The binder covers a helical face and an adjoining loop of the J domain of the chaperone DnaJ from Stenotrophomonas maltophilia. The helices mix charged and hydrophobic side chains, and the loop carries the conserved histidine-proline-aspartate motif. All structures and binding effects here come from computation; none has been measured.

The target sequence is: DYYEVLGVARTANDEELKKAYRRCAMKFHPDRNPGDAAAEASFKECKEAYEVLSDGNKRRMYDSHG

The starting binder is an antibody Fv: VH: QVQLLESGGKLVKPGGSLRLSCAASGFTFSNYSMIWIRQAPGKGLEWISYISYDGNIKIYADSLMGRFTISRDNAKNSLYLQMNSLRTEDTAVYYCARRIFSPSDNDEDEEEKDHWGQGTLVTVSS VL: DIVMTQSPLSLPVTPGEPASISCRSSQSHYEKTGGFEYEWYLQKPGQSPQLLIYLAPFRASGVPDRFSGSGSGTDFTLKISRVEAEDAGVYYCMQSDEYPRTFGGGTKVEIK

Predicted structure:
Amino acid sequence: DYYEVLGVARTANDEELKKAYRRCAMKFHPDRNPGDAAAEASFKECKEAYEVLSDGNKRRMYDSHG
Amino acid sequence: QVQLLESGGKLVKPGGSLRLSCAASGFTFSNYSMIWIRQAPGKGLEWISYISYDGNIKIYADSLMGRFTISRDNAKNSLYLQMNSLRTEDTAVYYCARRIFSPSDNDEDEEEKDHWGQGTLVTVSS
Amino acid sequence: DIVMTQSPLSLPVTPGEPASISCRSSQSHYEKTGGFEYEWYLQKPGQSPQLLIYLAPFRASGVPDRFSGSGSGTDFTLKISRVEAEDAGVYYCMQSDEYPRTFGGGTKVEIK
Repeated sequence: DYYEVLGVARTANDEELKKAYRRCAMKFHPDRNPGDAAAEASFKECKEAYEVLSDGNKRRMYDSHG
Repeated sequence: QVQLLESGGKLVKPGGSLRLSCAASGFTFSNYSMIWIRQAPGKGLEWISYISYDGNIKIYADSLMGRFTISRDNAKNSLYLQMNSLRTEDTAVYYCARRIFSPSDNDEDEEEKDHWGQGTLVTVSS
Repeated sequence: DIVMTQSPLSLPVTPGEPASISCRSSQSHYEKTGGFEYEWYLQKPGQSPQLLIYLAPFRASGVPDRFSGSGSGTDFTLKISRVEAEDAGVYYCMQSDEYPRTFGGGTKVEIK
């Protein structure tokens, strides 16, 4: 669940999503986690969650299927 | 104030060796990954090497063909680049840079900015 | 290695006008759901480079909000909504999606 990946409520606004994404991405960034396959997977999850939830159309689509 | 000061650039002959140093101050050096980037005269930027904050992971551009070694001494707040088998195409200004990422979750105290030294010129010529 | 191709090579701009710089990756990342990771840098005349955009779309500290980055797939754009004299310099994109990192060839922005 993308909301769980970012650690935000389903009602999160754009600013909350942006802040959560930055925190998630910095935590797992390759510059802080070199050679860590689990961190790499988490980093990609952060990016994926934000890509979907930060776009109004993609977010509505995601929420309707869940 | 965050400062990065490169040194060691000079004229060397092809096939020679040279060690560059980068002295860091104004931040907790051991928390940050560091990179070397070079710029040949009149040319663009070329990423050349990375070292993790603890020094355990080192990564190099393929163009270096194993001739350079990045290292750090966290006790001395220093970053190094050992360059061997130098070639004329290695002529460049060499920059050390600190990556942007903070060790903390506290966004209010975090400076989200990279820092670069002023560069040191390496000239490889016979 | 991923090749990053910038255009234009030179961009003369009148102060107060918008500017747009393009960067294209040699590899498609459409199979990646998290998008392609890239950064933008500015090197002002006689200075070291400085980061403008990271973890797109974030601006580095101190970068004015007239700078914005966008793009997807293989195509990325840096926009300056109202160019100022201090914006003159060479702009570089860099992919930070895989190692080794690679820079684009640069775009020289000149203020008329």

Numbering runs sequentially along each chain, and binder residues are marked VH or VL. At the start, VH holds the target loop around D31, R32 and P34 and reaches target R22, R23 and M26, while VL lies across the helices near target Y21, F43 and K47.

Can you tell whether VH Y53E with VL T33N/G34E improves or worsens predicted binding? VH Y53 has no steady contact, and VL T33 and G34 only graze the area around target E48 and E51. It does neither, so the starting design stays. VH E53 brushes target R32, VL N33 brushes target E48, and VL E34 finds no partner, so little seems gained or lost.

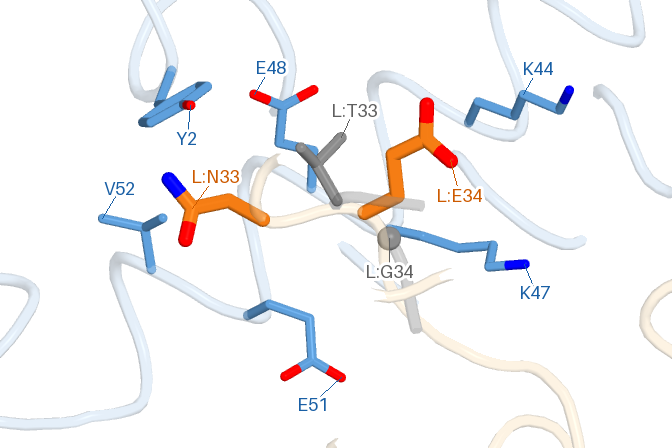
VL T33N/G34E near target K47, E48 and E51, with old side chains gray, new ones orange and target residues blue. Here and below, any dashes link polar atoms that lie close in one sampled model; some don't hold up in repeat predictions, and the text doesn't count them.

Should VH Y50N/F101A with VL L55Y be expected to bind worse than the starting design? VH Y50 hydrogen-bonds to the target D31 backbone, VH F101 rests against target M26, H29, D31 and R32, and VL L55 meets target A25, M26 and F43. Yes, it is predicted to bind worse and is dropped. No reliable complex emerges. Removing two aromatic rings while enlarging a leucine could spoil the fit in several places.

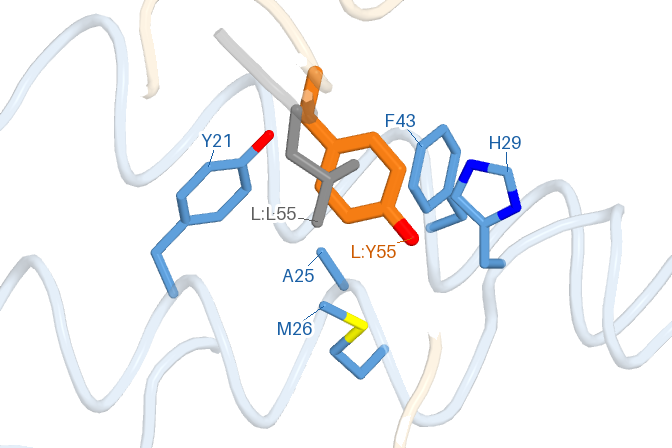
VL L55Y beside target A25, M26 and F43.

What would you expect from VH I100L/D105S/D107E with VL G35I? VH I100 has no steady contact, VH D105 grazes target R23, VH D107 forms a salt bridge with it, and the VL G35 backbone hydrogen-bonds to target K47. Expect stronger binding; this becomes the best design so far. VH L100 stays clear of the target, the VH S105 backbone bonds to target R32, VH E107 leans on target M26, and VL I35 lies against target K47 and E48. The added packing may outweigh the lost salt bridge and lost hydrogen bonds to target D31.

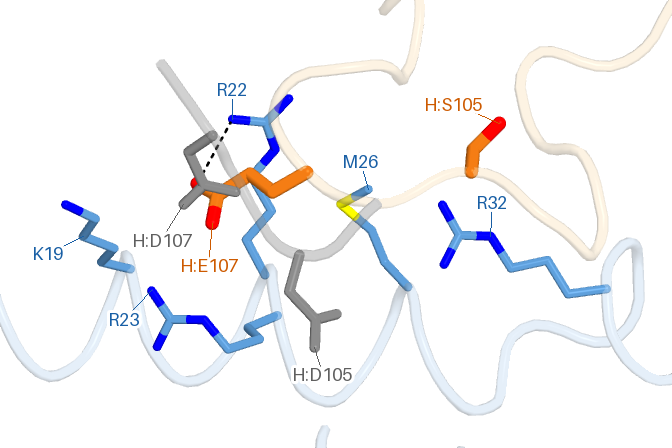
VH D105S/D107E near target R23, M26 and R32.

Might VH N106Q with VL T33H/I35R be expected to bind more poorly? VH N106 skims target R32, VL T33 now has no steady partner, and VL I35 sits on target K47 and E48. No, it is predicted to bind better, and the swaps are kept. VH Q106 and VL H33 touch little, but VL R35 hydrogen-bonds to target Y21 and K47, lies along target Y50 and forms a salt bridge with target E51. Its reach is the likeliest explanation, though it is not tested alone.

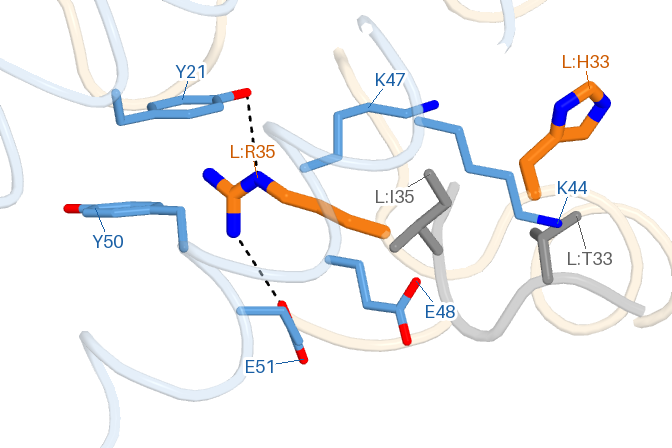
VL T33H/I35R among target Y21, K47, Y50 and E51.

Is VH R99W with VL L55F/F58Y a downgrade from the best design so far? VH R99 forms a salt bridge with target D31, VL L55 contacts target A25, H29 and F43, and VL F58 covers target K18, Y21 and R22. Yes, a large predicted downgrade, with no dependable binding arrangement. Tryptophan cannot pair with aspartate's charge, and the larger VL side chains may crowd the helices.

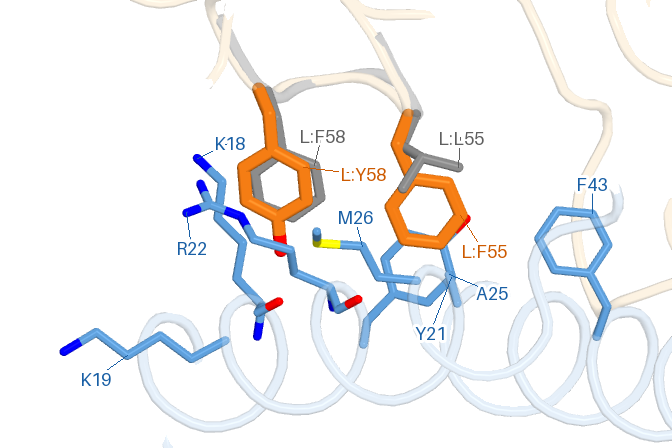
VL L55F/F58Y laid onto the earlier design's pose, near target Y21, R22, A25 and F43.

Is VH S52R/E112M with VL L55F predicted to strengthen or weaken binding? VH S52 sits against target P34, VH E112 pairs with target R22, and VL L55 still meets target A25, H29 and F43. It is predicted to weaken it greatly, and the binder cannot be placed with confidence. Methionine forfeits a salt bridge, while arginine and phenylalanine may be too bulky for their sites.

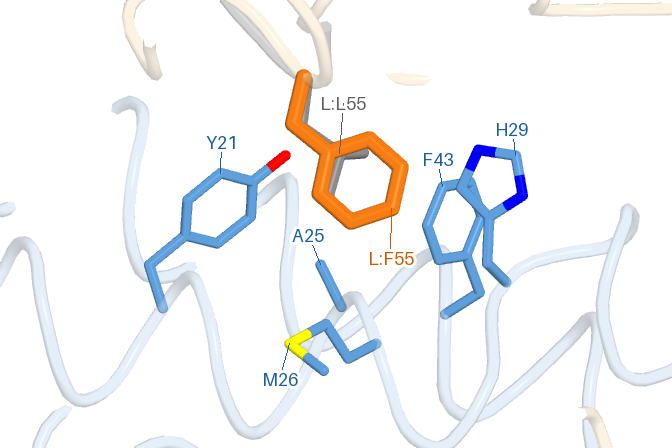
VL L55F beside target A25, H29 and F43.

Does VH Y50Q/S102W with VL Y99S improve or worsen predicted binding? VH Y50 now only skims the target loop, the VH S102 backbone bonds to target R32, and VL Y99 hydrogen-bonds to target D31. It worsens it. Both bonds go, and VH Q50 remains marginal. VH W102 settles on target M26, while VH F101 loses target M26, H29 and D31, suggesting that the tryptophan displaces its neighbor.

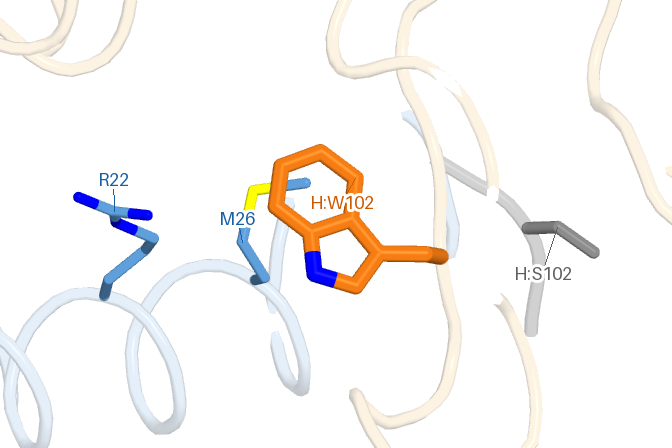
VH S102W near target R22 and M26, with the old binder laid onto the new pose.

Should VH F101Y with VL Y30R/L55I be expected to bind worse than the best design so far? VH F101 spans target M26, H29, D31 and R32, VL Y30 grazes target E51, and VL L55 touches target A25, H29 and F43. Yes, far worse in the prediction. VH Y101 keeps its contacts and adds a hydrogen bond to target H29, VL R30 finds no partner, and VL I55 trades target F43 for Y21. Isoleucine's branching may fit less well, but these modest changes hardly explain so large a drop.

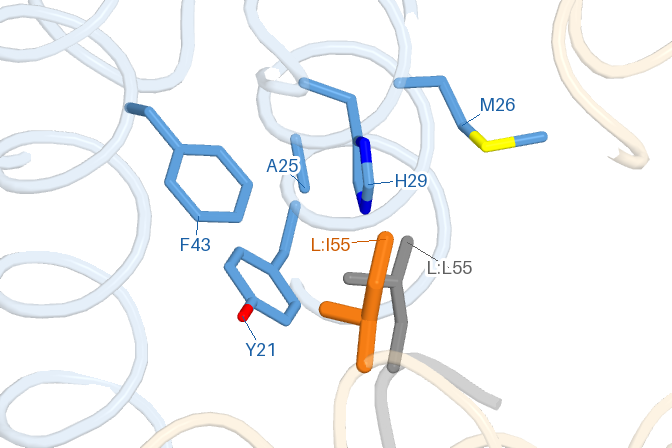
VL L55I among target Y21, A25, H29 and F43.

What would you expect from VH S52N/F101Y with VL R35E/Y54N? VH S52 and F101 sit against the target loop, VL R35 engages target Y21, K47, Y50 and E51, and VL Y54 brushes target R22. Expect much weaker binding, with no trustworthy model of the complex. Reversing the charge at VL 35 would put an acid beside target E51, which is one plausible cause.

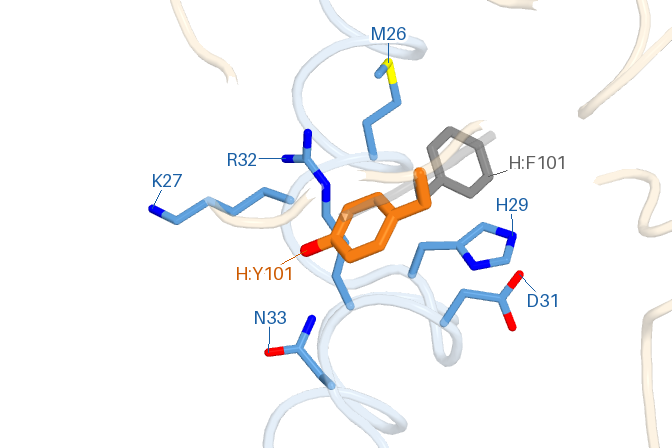
VH F101Y laid onto the earlier design's pose, near target M26, H29, D31 and R32.

Might VL K32S/R35I/P57L be predicted to bind more poorly? VL K32 grazes target K44, VL R35 has its hydrogen bonds and its salt bridge to target E51, and VL P57 touches target K18. No, binding is predicted to improve, and this candidate carries forward. VL S32 only brushes target E48, but VL I35 and L57 both press against target Y21 and Y50. Covering these rings with hydrophobic side chains appears to repay the lost polar contacts.

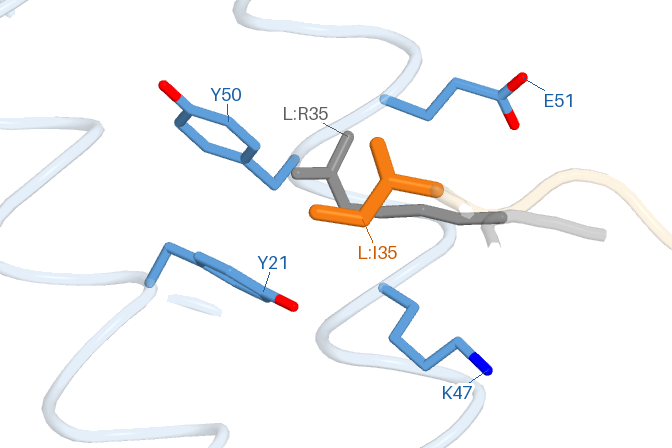
VL R35I among target Y21, K47, Y50 and E51.

Would VH S105T with VL G34K/L57D/D97E count as a downgrade? VH S105 now has no steady contact, VL G34 skims target K47, E48 and E51, VL L57 covers target Y21 and Y50, and VL D97 pairs with target K47. Yes, a steep predicted downgrade. VH T105 touches little, VL K34 gains a salt bridge to target E48, and VL E97 keeps the one to target K47. However, VL D57 leaves both tyrosines and VL I35 loses target Y21, so the new charge pair probably cannot replace the packing.

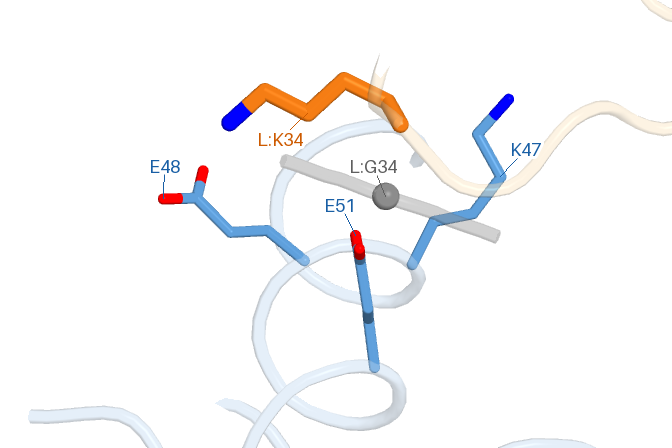
VL G34K near target K47, E48 and E51.

Is VH P103Y with VL L55H/F58E predicted to strengthen or weaken binding? VH P103 grazes target R32, VL L55 rests on target A25 and F43, and VL F58 covers target K18, Y21 and R22. It is predicted to weaken it sharply, leaving the binder's position uncertain. Polar replacements likely suit these packing sites poorly, even with basic target residues near the glutamate.

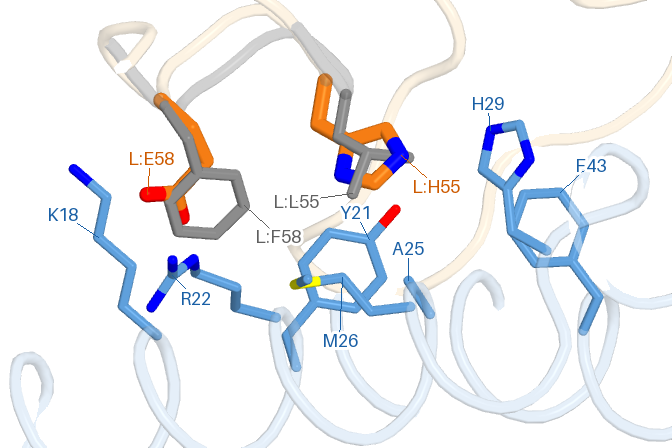
VL L55H/F58E laid onto the earlier design's pose, near target K18, Y21, R22, A25 and F43.

Can you tell whether VL H33D/I35A/E37D/Y99F improves or worsens predicted binding? VL H33 and Y99 graze target E48 and D31 respectively, and VL I35 contacts target Y21, Y50 and E51. VL E37 hydrogen-bonds to target Y21 and lies against target F43 and K47. It worsens it greatly. VL D33 and F99 have no steady contacts, VL D37 bonds to target H29 and still meets target F43, and VL A35 merely brushes target K47. Alanine may be too short to cover the tyrosines.

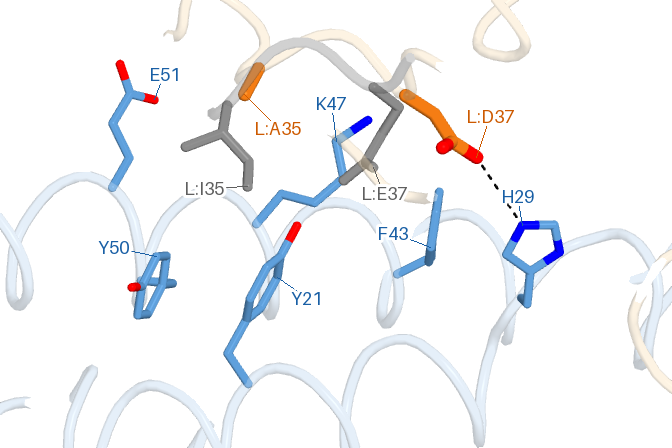
VL I35A/E37D near target Y21, H29, F43 and Y50.

Should VL E37D alone be expected to bind worse than the best design so far? Here too, VL E37 starts in contact with target Y21, F43 and K47. No, it is predicted to bind better and is kept. VL D37 only skims target H29 and F43, and VL I35 loses target E51, so the contacts do not explain the gain. The previous candidate's drop therefore probably comes from its other swaps or their combination.

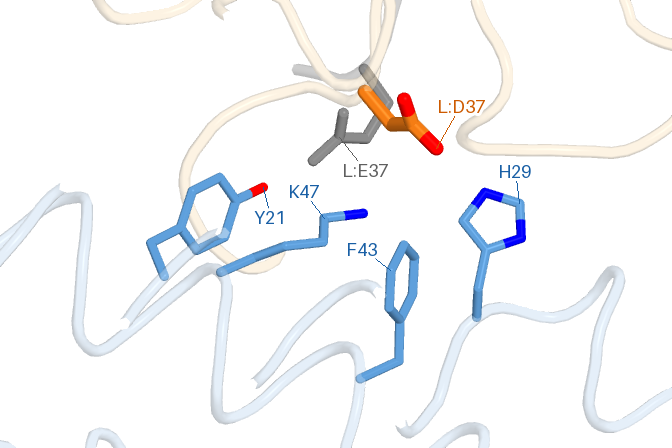
VL E37D among target Y21, H29, F43 and K47.

What would you expect from VH E107D with VL H33S/I35A/L57P? VH E107 now leans on target R23 and VL H33 on target E48, while VL I35 and L57 share target Y21 and Y50. Expect far weaker binding. The binder shifts, VH D107 and VL S33 lose their partners, and VL A35 and P57 both leave the tyrosines. Uncovering that aromatic patch again seems costly, although all these side chains shrink together.

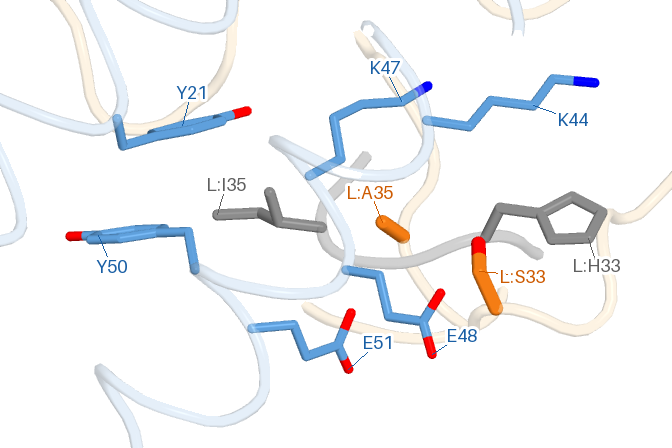
VL H33S/I35A near target Y21, K47, E48 and Y50.

Might VH Y53R/R99K/E110D with VL D97S be expected to bind more poorly? VH Y53 rests on target P34, while VH R99, VH E110 and VL D97 form salt bridges with target D31, R32 and K47 respectively. Yes, much poorer binding is expected, and no convincing complex forms. Serine removes a charge, and lysine and aspartate keep theirs but alter reach and geometry, which may be enough to break the pairings.

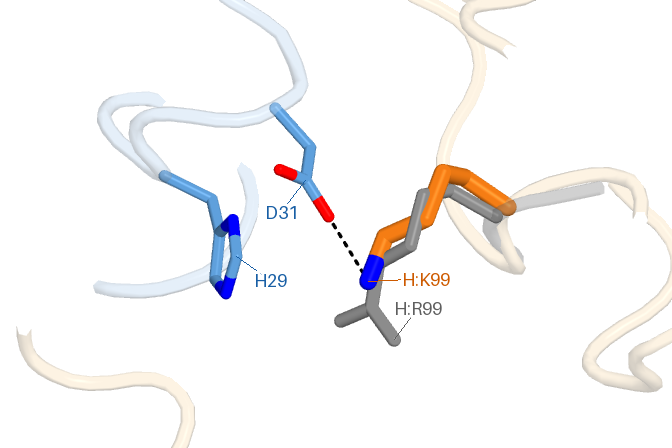
VH R99K near target H29 and D31.

Should VH F101H be considered a downgrade? VH F101 still lies against target M26, H29, D31 and R32. Yes, the predicted downgrade is large. VH H101 keeps target D31 and R32 but loses target M26 and H29, and VL I35 comes away from target Y21. Since this swap stands alone, the site evidently prefers phenylalanine, probably for its larger, nonpolar ring.

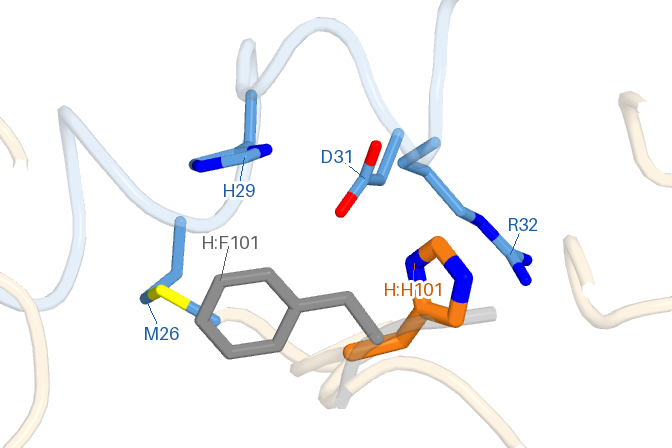
VH F101H among target M26, H29, D31 and R32.

Is VH S102D predicted to strengthen or weaken binding? VH S102 hydrogen-bonds through its backbone to target R32. It is predicted to weaken it severely. The binder adopts a different pose, with VH D102 close to the like charge of target D31. Repulsion is a plausible cause, though the earlier trouble in the candidate carrying tryptophan hints that size matters too.

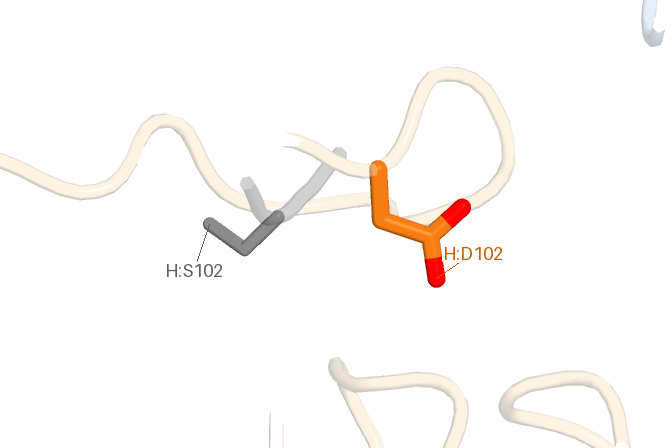
VH S102D, with the old binder laid onto the new pose and no target residue close enough to be drawn.

The best design overall is the one reached with VL E37D alone. It differs from the start by VH I100L/D105S/N106Q/D107E and VL K32S/T33H/G35I/E37D/P57L, and is predicted to bind far better, with a confidently modelled interface.

Its sequence is: VH: QVQLLESGGKLVKPGGSLRLSCAASGFTFSNYSMIWIRQAPGKGLEWISYISYDGNIKIYADSLMGRFTISRDNAKNSLYLQMNSLRTEDTAVYYCARRLFSPSSQEEDEEEKDHWGQGTLVTVSS VL: DIVMTQSPLSLPVTPGEPASISCRSSQSHYESHGIFDYEWYLQKPGQSPQLLIYLALFRASGVPDRFSGSGSGTDFTLKISRVEAEDAGVYYCMQSDEYPRTFGGGTKVEIK

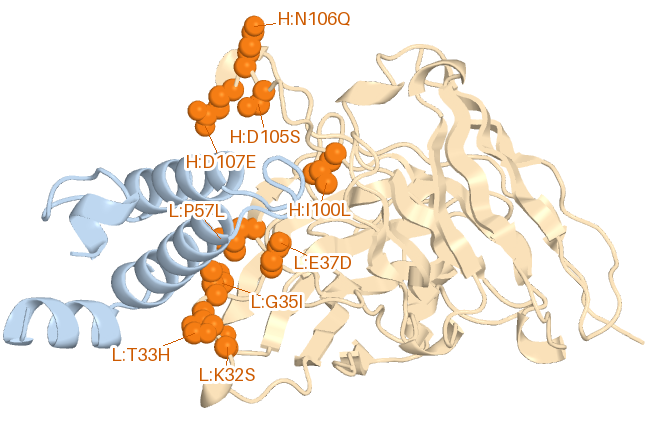
The whole final complex, with the target pale blue, the binder pale orange and side chains that differ from the start as orange spheres.

On the target loop, the predictions favor phenylalanine at VH 101 against target M26, H29, D31 and R32, beside a small, neutral serine at VH 102. VH S52, Y53 and I57 surround target P34. On the helices, they favor hydrophobic cover: VL I35 and L57 over target Y21 and Y50, VL L55 on target A25 and F43, and VL F58 across target K18, Y21 and R22. Arginine also serves at VL 35, and aspartate beats glutamate at VL 37. Salt bridges complete the modelled interface, joining VH R99 to target D31, VH E110 to target R32, VH E112 to target R22, and VL D97 to target K47.

The predictions argue most directly against histidine at VH 101 and aspartate at VH 102. Less certainly, because those swaps come in groups, they also disfavor replacing VL L55 or VH R99, putting alanine or an acid at VL 35, and giving up the packing on the target's tyrosines.